Biochemist: The target is an EAL domain-containing protein from Gammaproteobacteria, possibly just one domain of it: MGSPDGYTKIILEVTEHSRILDYPEFRNAVQVIRKMGARLAIDDAGSGYASLQHVIELDADIIKLDLNLIRNIHCDYKKQALAAALVSYAHRVKAQVVAEGVESQEEFSVLKDLKIDKVQGYLIGKPEPWPSVS

The starting nanobody is: EVQLQASGGGFVQPGGSLRLSCAASGSTSGVFAIGWFRQAPGKEREFVSAIQVSGGGTSYYADSVKGRFTISRDNSKNTVYLQMNSLRAEDTATYYCAPLFLSSKYPGFRYWGQGTQVTVSS

The predicted pose of the binder on its target:
Amino acid sequence: MGSPDGYTKIILEVTEHSRILDYPEFRNAVQVIRKMGARLAIDDAGSGYASLQHVIELDADIIKLDLNLIRNIHCDYKKQALAAALVSYAHRVKAQVVAEGVESQEEFSVLKDLKIDKVQGYLIGKPEPWPSVS
Amino acid sequence: EVQLQASGGGFVQPGGSLRLSCAASGSTSGVFAIGWFRQAPGKEREFVSAIQVSGGGTSYYADSVKGRFTISRDNSKNTVYLQMNSLRAEDTATYYCAPLFLSSKYPGFRYWGQGTQVTVSS
Repeated sequence: MGSPDGYTKIILEVTEHSRILDYPEFRNAVQVIRKMGARLAIDDAGSGYASLQHVIELDADIIKLDLNLIRNIHCDYKKQALAAALVSYAHRVKAQVVAEGVESQEEFSVLKDLKIDKVQGYLIGKPEPWPSVS
Repeated sequence: EVQLQASGGGFVQPGGSLRLSCAASGSTSGVFAIGWFRQAPGKEREFVSAIQVSGGGTSYYADSVKGRFTISRDNSKNTVYLQMNSLRAEDTATYYCAPLFLSSKYPGFRYWGQGTQVTVSS
């Protein structure tokens, strides 16, 4: 599957750079999309003010962590704290948290400890995509 | 670069029917659905109905029109229709159709063109 796994439906991805002019009207669009079997993902969560506004204003099904938050997370207690806060929030609102672009076992190990629901990326020595990460 | 043209409005008595058309021209790349909205003078724009134009053709209705309005599409004409039955005075409004994009940069309903007037009056 080329899209975020677990739902196999079309995904609308909203990012830090997405131009949302009116959140109430956009919520109508999200309801339409969901009725049609699609889901909402917020991408680049933690990258800036707009991503946090999207997280608060929209009931996303998927929250994808910003790559810069993930990179070298094992070495950075502030990144770990922010990721933990986003995971805690997401799980309270029943959203999945996804980390893409993981490049090292050290990053993976921290993300697993933080209870990230899905982790994707190139892992050293891994012959196939990770079938499930909890 | 998609262009949507709404048409088919008119004057009708309460209980009557009209069919609106939303014809698409230009590039439809990226259009996931087409939606109908309406706006009466002095009121905010209100969602009416939408239909998926890519894939399965699923439709969705606002509660205020469910059971009275039917949205459909004609694949051969790149056109979406809104059949409006059992019309009431409160259905009087300018009706607009708009594409819904799944683009990450400009998501949602966009490009509100000119609408078509529906007037329900005895």

How does it sit?

Structural biologist: All structures and binding effects here are computed estimates that experiments would have to confirm. Numbering runs sequentially along each chain, without an antibody scheme. The nanobody's Phe32, Phe47, Ala50, Leu100 and Phe109 cover a hydrophobic target surface including Ala29, Val32, Ile33 and Met36. CDR3 reaches the target's strand at Leu12 and loop at Ser18 and Arg19, while framework Arg45 pairs with target Glu25.

Biochemist: What do the CDR3 mutations S104T and K105R do?

Structural biologist: Predicted affinity decreases. Ser104 and Lys105 make backbone hydrogen bonds to target Ser18 and Arg19, and the variant has no reliable pose. Extra bulk may crowd that loop.

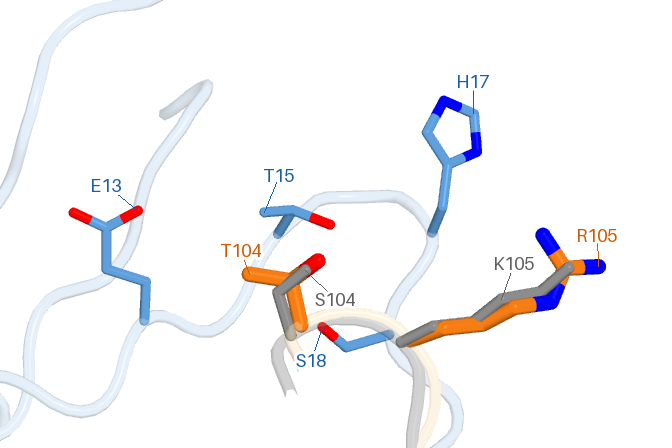
S104T and K105R near target His17 and Ser18, with old side chains gray, new ones orange and target residues blue. These views use one predicted model apiece and draw its polar contacts as dashes; a bond that most other predictions lack is treated as absent in the text.

Biochemist: And F101Y with K105A?

Structural biologist: Predicted affinity is essentially unchanged, so the template stays. Neither residue at 101 makes steady contact, and Ala105 keeps the backbone bond to target Arg19, suggesting lysine's side chain is dispensable here.

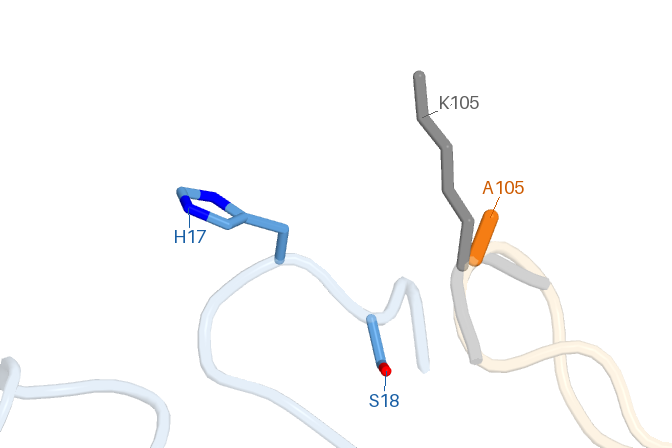
K105A beside target His17 and Ser18.

Biochemist: What about F32L and P107V?

Structural biologist: Predicted affinity decreases sharply. CDR1's Phe32 lies against target Ile10, Ile33 and Met36, and Pro107 against Leu12, Ser18 and Phe26. No clear pose emerges, perhaps because aromatic coverage or proline's rigidity is lost.

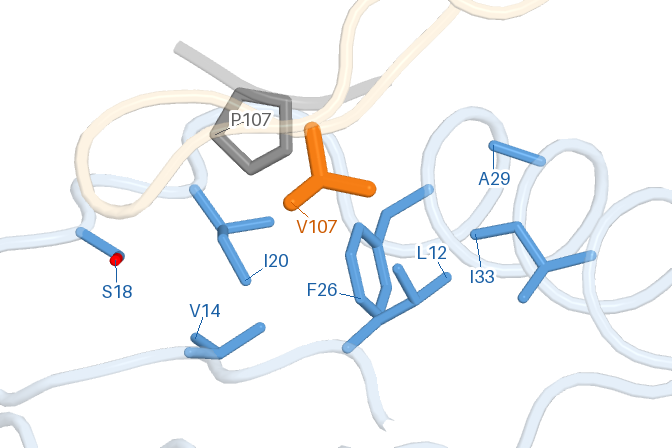
P107V among target Leu12, Ser18 and Phe26.

Biochemist: Next, F32V with L100Y?

Structural biologist: A large decrease in predicted affinity follows, with no dependable pose. Valine shrinks the CDR1 contact, while tyrosine adds a hydroxyl where Leu100 meets the target's nonpolar Ala29 and Val32. Either could hurt.

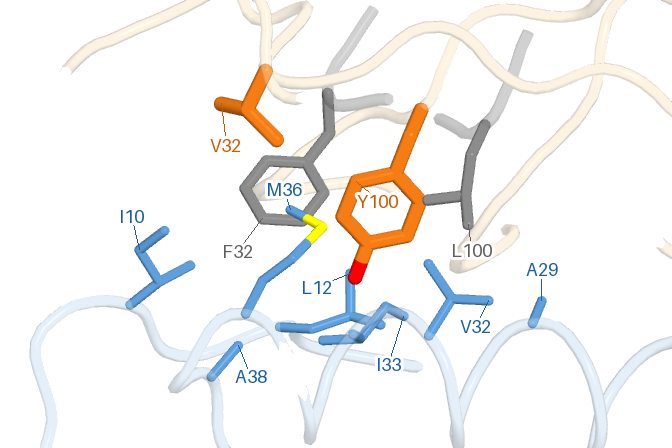
F32V and L100Y near target Ile10, Val32 and Ile33.

Biochemist: How do T28I and S104G fare?

Structural biologist: Predicted affinity increases, and this becomes the template. CDR1 position 28 has no steady contact before or after, and Gly104 retains the bond to target Ser18. The pose shifts: Leu102 gains packing on target Ile10 and a backbone bond with Glu13, Ala50 moves from target Val32 to Met36, and Ala33 and Gln52 leave Met36. Glycine's flexibility may let CDR3 settle against the strand, though neither mutation is tested alone.

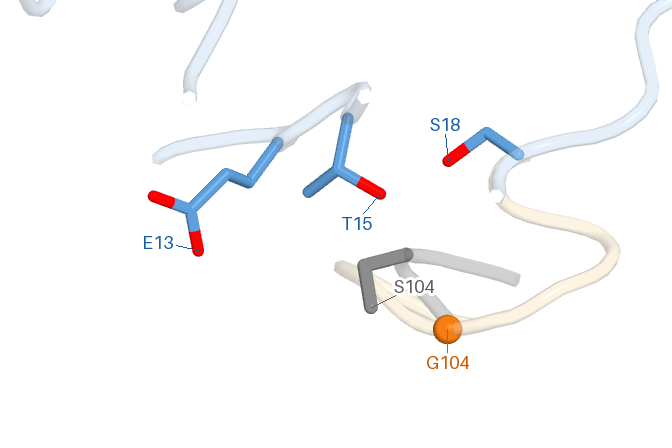
S104G near target Glu13, Thr15 and Ser18.

Biochemist: Then A50Q and F109A?

Structural biologist: Predicted affinity decreases steeply, and the pose becomes uncertain. CDR2's Ala50, against target Met36, turns longer and polar, while Phe109 loses the ring covering target Val32 and Ile33. Both plausibly spoil hydrophobic packing.

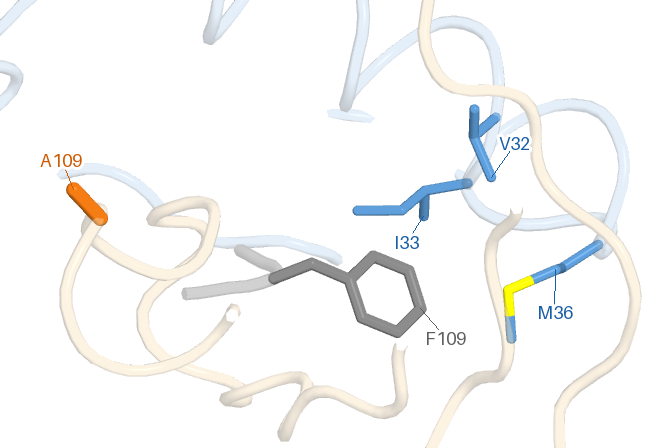
F109A, laid onto the earlier pose, beside target Val32, Ile33 and Met36.

Biochemist: What comes of L100F and S103N?

Structural biologist: They increase predicted affinity and are carried forward. Leu100 touches target Ile33 and Met36, whereas Phe100 spans Ile33 and Leu12, possibly filling the space between helix and strand better. Position 103 only grazes target Glu13 either way. Thr58 gains target Met36 as Ala50 and Tyr60 lose it, so the benefit may be shared.

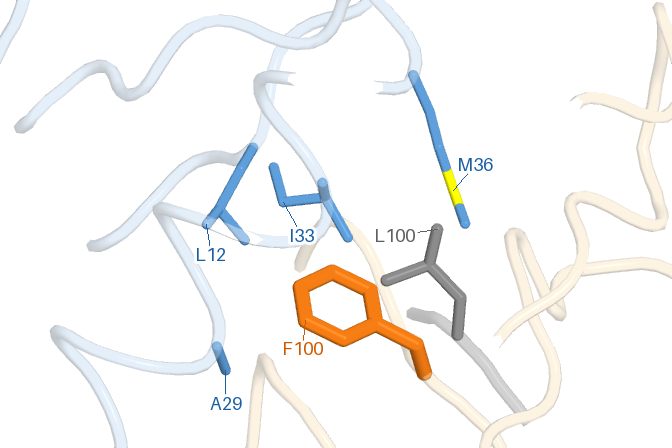
L100F among target Leu12, Ile33 and Met36.

Biochemist: And A50V with Y106D?

Structural biologist: Predicted affinity increases, giving a new template. Val50 packs against target Val32 and Met36, which alanine only brushes. Asp106 replaces tyrosine's packing on target Arg19 with a salt bridge, and Arg110 gains a bond to that residue's backbone. Better filling and charge pairing could both outweigh the lost packing, including Phe32's on target Met36 and Pro107's on Phe26.

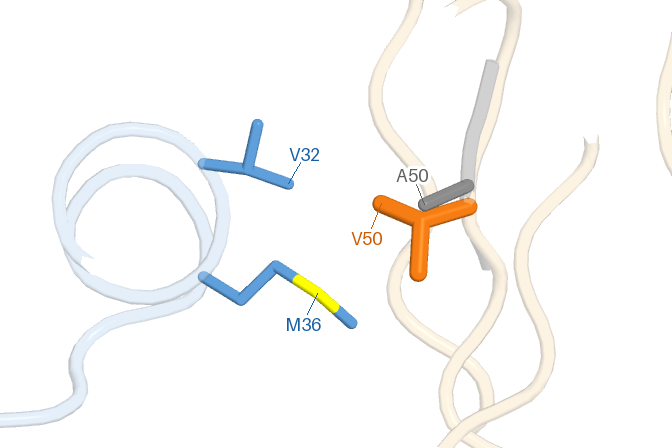
A50V beside target Val32 and Met36.

Biochemist: What happens with G104D and P107L?

Structural biologist: Predicted affinity decreases greatly, leaving no trustworthy pose. Gly104 bonds to target Ser18 and Pro107 rests against it, so larger side chains may distort this stretch of CDR3.

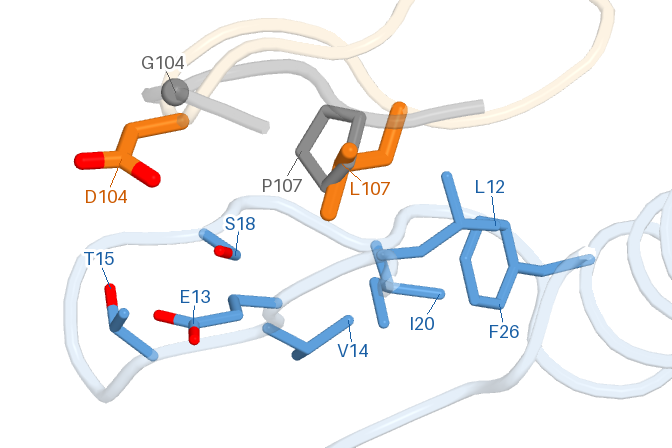
G104D and P107L near target Glu13, Ser18 and Phe26.

Biochemist: How about F32S and V50L?

Structural biologist: There is a large decrease in predicted affinity, and the nanobody sits differently. Leu50 leaves target Val32 and Met36 for Ile10 and Ile33, Phe32's former partners, while Ser32 meets Leu12. Losing the ring may remove an anchor, or leucine may overfill its site.

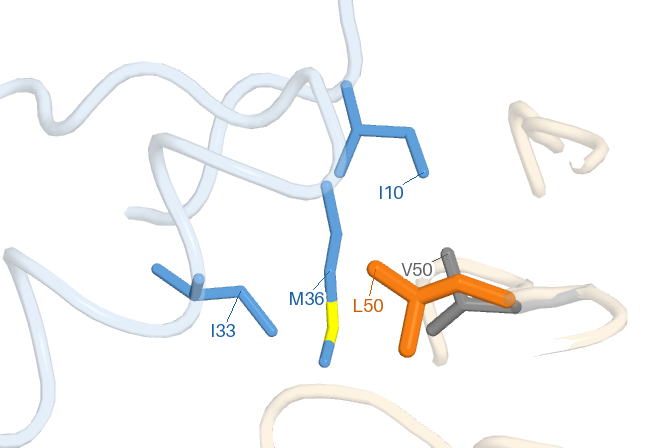
V50L near target Ile10, Ile33 and Met36, with the old binder laid onto the new pose.

Biochemist: What does the step with F100W and F109W give?

Structural biologist: Predicted affinity decreases markedly, without a settled pose. Phe100 fits against target Leu12 and Ile33, and Phe109 against Ala29. The paired tryptophans may be too large there.

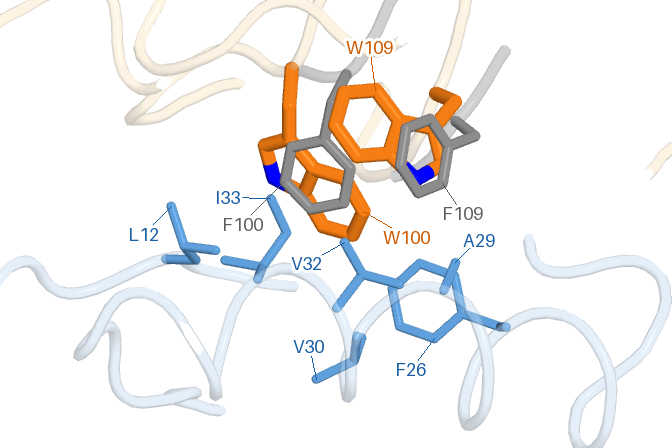
F100W and F109W near target Leu12, Ala29 and Ile33.

Biochemist: And F109W with P107T?

Structural biologist: Predicted affinity decreases sharply here too, and no convincing pose appears. Proline's packing on target Ser18 and phenylalanine's on Ala29 are both at stake, so tryptophan cannot be singled out.

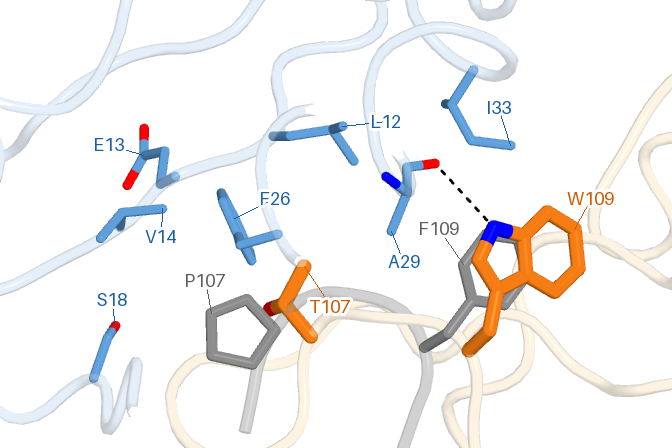
P107T and F109W near target Ser18, Phe26 and Ala29.

Biochemist: What of G104Y with P107L?

Structural biologist: The decrease in predicted affinity is large, with the pose unresolved. Both sites again adjoin target Ser18. Leu107 is shared with the aspartate variant, but bulk at 104 could also contribute.

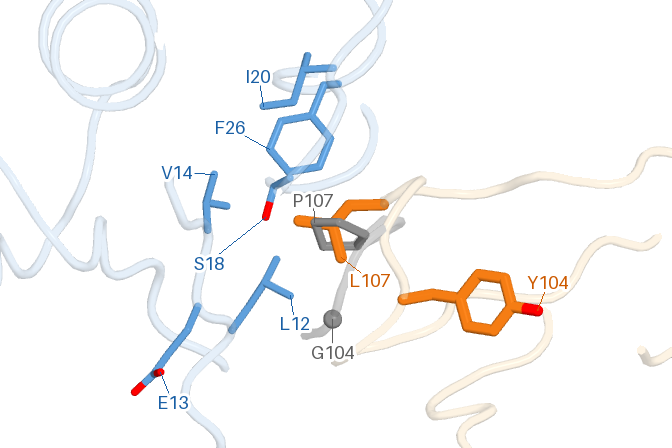
G104Y and P107L around target Glu13, Ser18 and Phe26.

Biochemist: How do F101W and L102F compare?

Structural biologist: Predicted affinity decreases substantially. Phe101 skims target Leu12, while Trp101 makes no steady contact. Phe102 keeps Leu12 but loses leucine's packing on Ile10 and backbone bond with Glu13. The larger rings may pry CDR3 off the strand, and new packing elsewhere does not compensate.

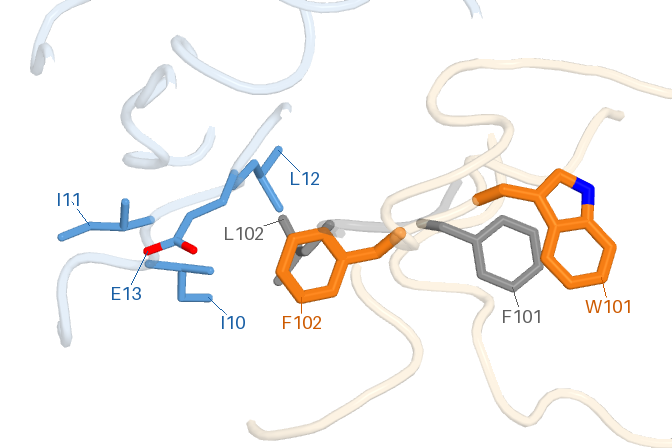
F101W and L102F along target Ile10 to Glu13.

Biochemist: Next, F32T and G108A?

Structural biologist: Predicted affinity decreases heavily, and the pose is undefined. Threonine probably cannot cover target Ile10 and Ile33 as Phe32 does. Gly108 lightly touches target Leu12 and Phe26, where an added methyl might also interfere.

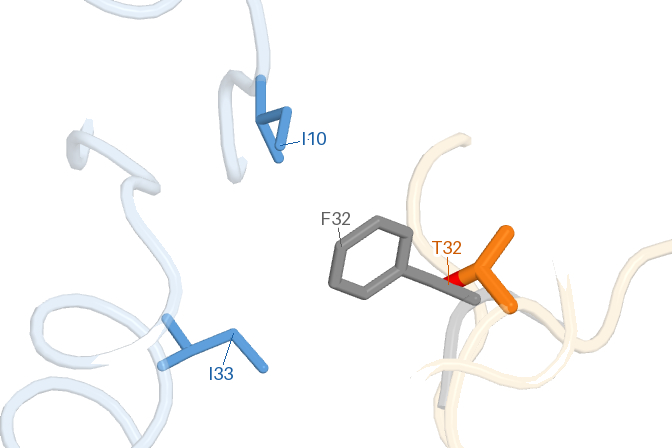
F32T, laid onto the earlier pose, beside target Ile10 and Ile33.

Biochemist: And G56Q with G104P?

Structural biologist: These greatly decrease predicted affinity. CDR2's Gln56 just grazes target Tyr7, where glycine has no steady contact. Pro104 preserves the bond to target Ser18, but Leu102 loses Ile10 and the Glu13 backbone bond. Proline's stiffness may undo the fit along the strand.

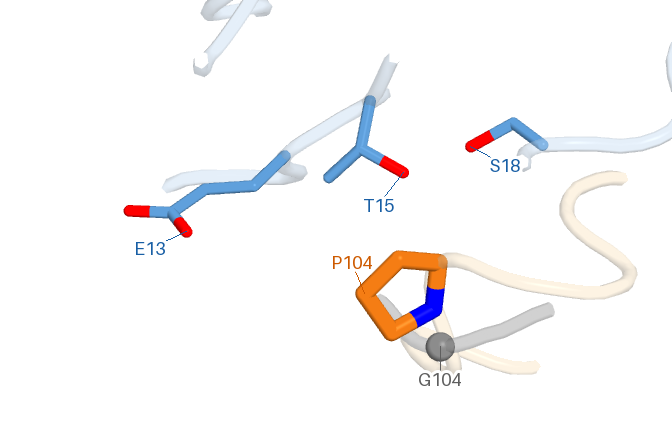
G104P near target Glu13, Thr15 and Ser18.

Biochemist: Which design is best overall?

Structural biologist: The template carrying T28I, A50V, L100F, S103N, S104G and Y106D. Its predicted affinity is far above the start's, and its interface is confidently modelled: EVQLQASGGGFVQPGGSLRLSCAASGSISGVFAIGWFRQAPGKEREFVSVIQVSGGGTSYYADSVKGRFTISRDNSKNTVYLQMNSLRAEDTATYYCAPFFLNGKDPGFRYWGQGTQVTVSS

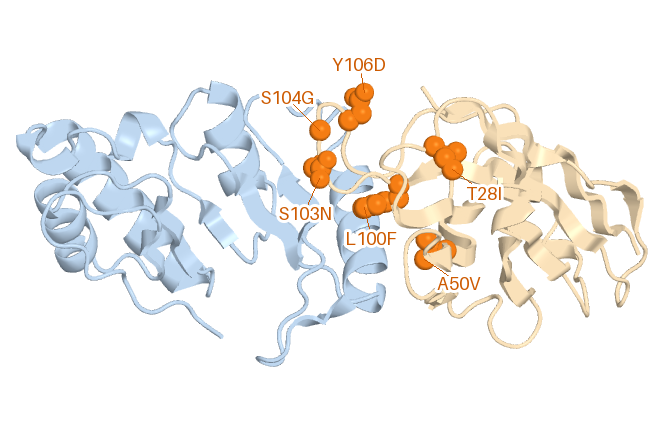
The final complex, with target pale blue, binder pale orange and side chains that differ from the start as orange spheres.

Biochemist: So what does this target want?

Structural biologist: The predictions favor well-fitted hydrophobic side chains: Phe32 on target Ile10 and Ile33, Phe100 on Leu12 and Ile33, Phe109 on Ala29, and Val50 on Val32 and Met36, flanked by the nanobody's Phe47, Thr58 and Tyr60. They favor Leu102 bonding to the target strand, flexible Gly104 and rigid Pro107 at target Ser18, and complementary charges, Asp106 for target Arg19 and Arg45 for Glu25.

They disfavor shrinking the nanobody's Phe32, replacing Pro107 or Phe109, exceeding valine's size at 50, enlarging Phe100 or Leu102, and adding bulk or stiffness at 104. Since mutations come in pairs, each single-position preference remains an inference.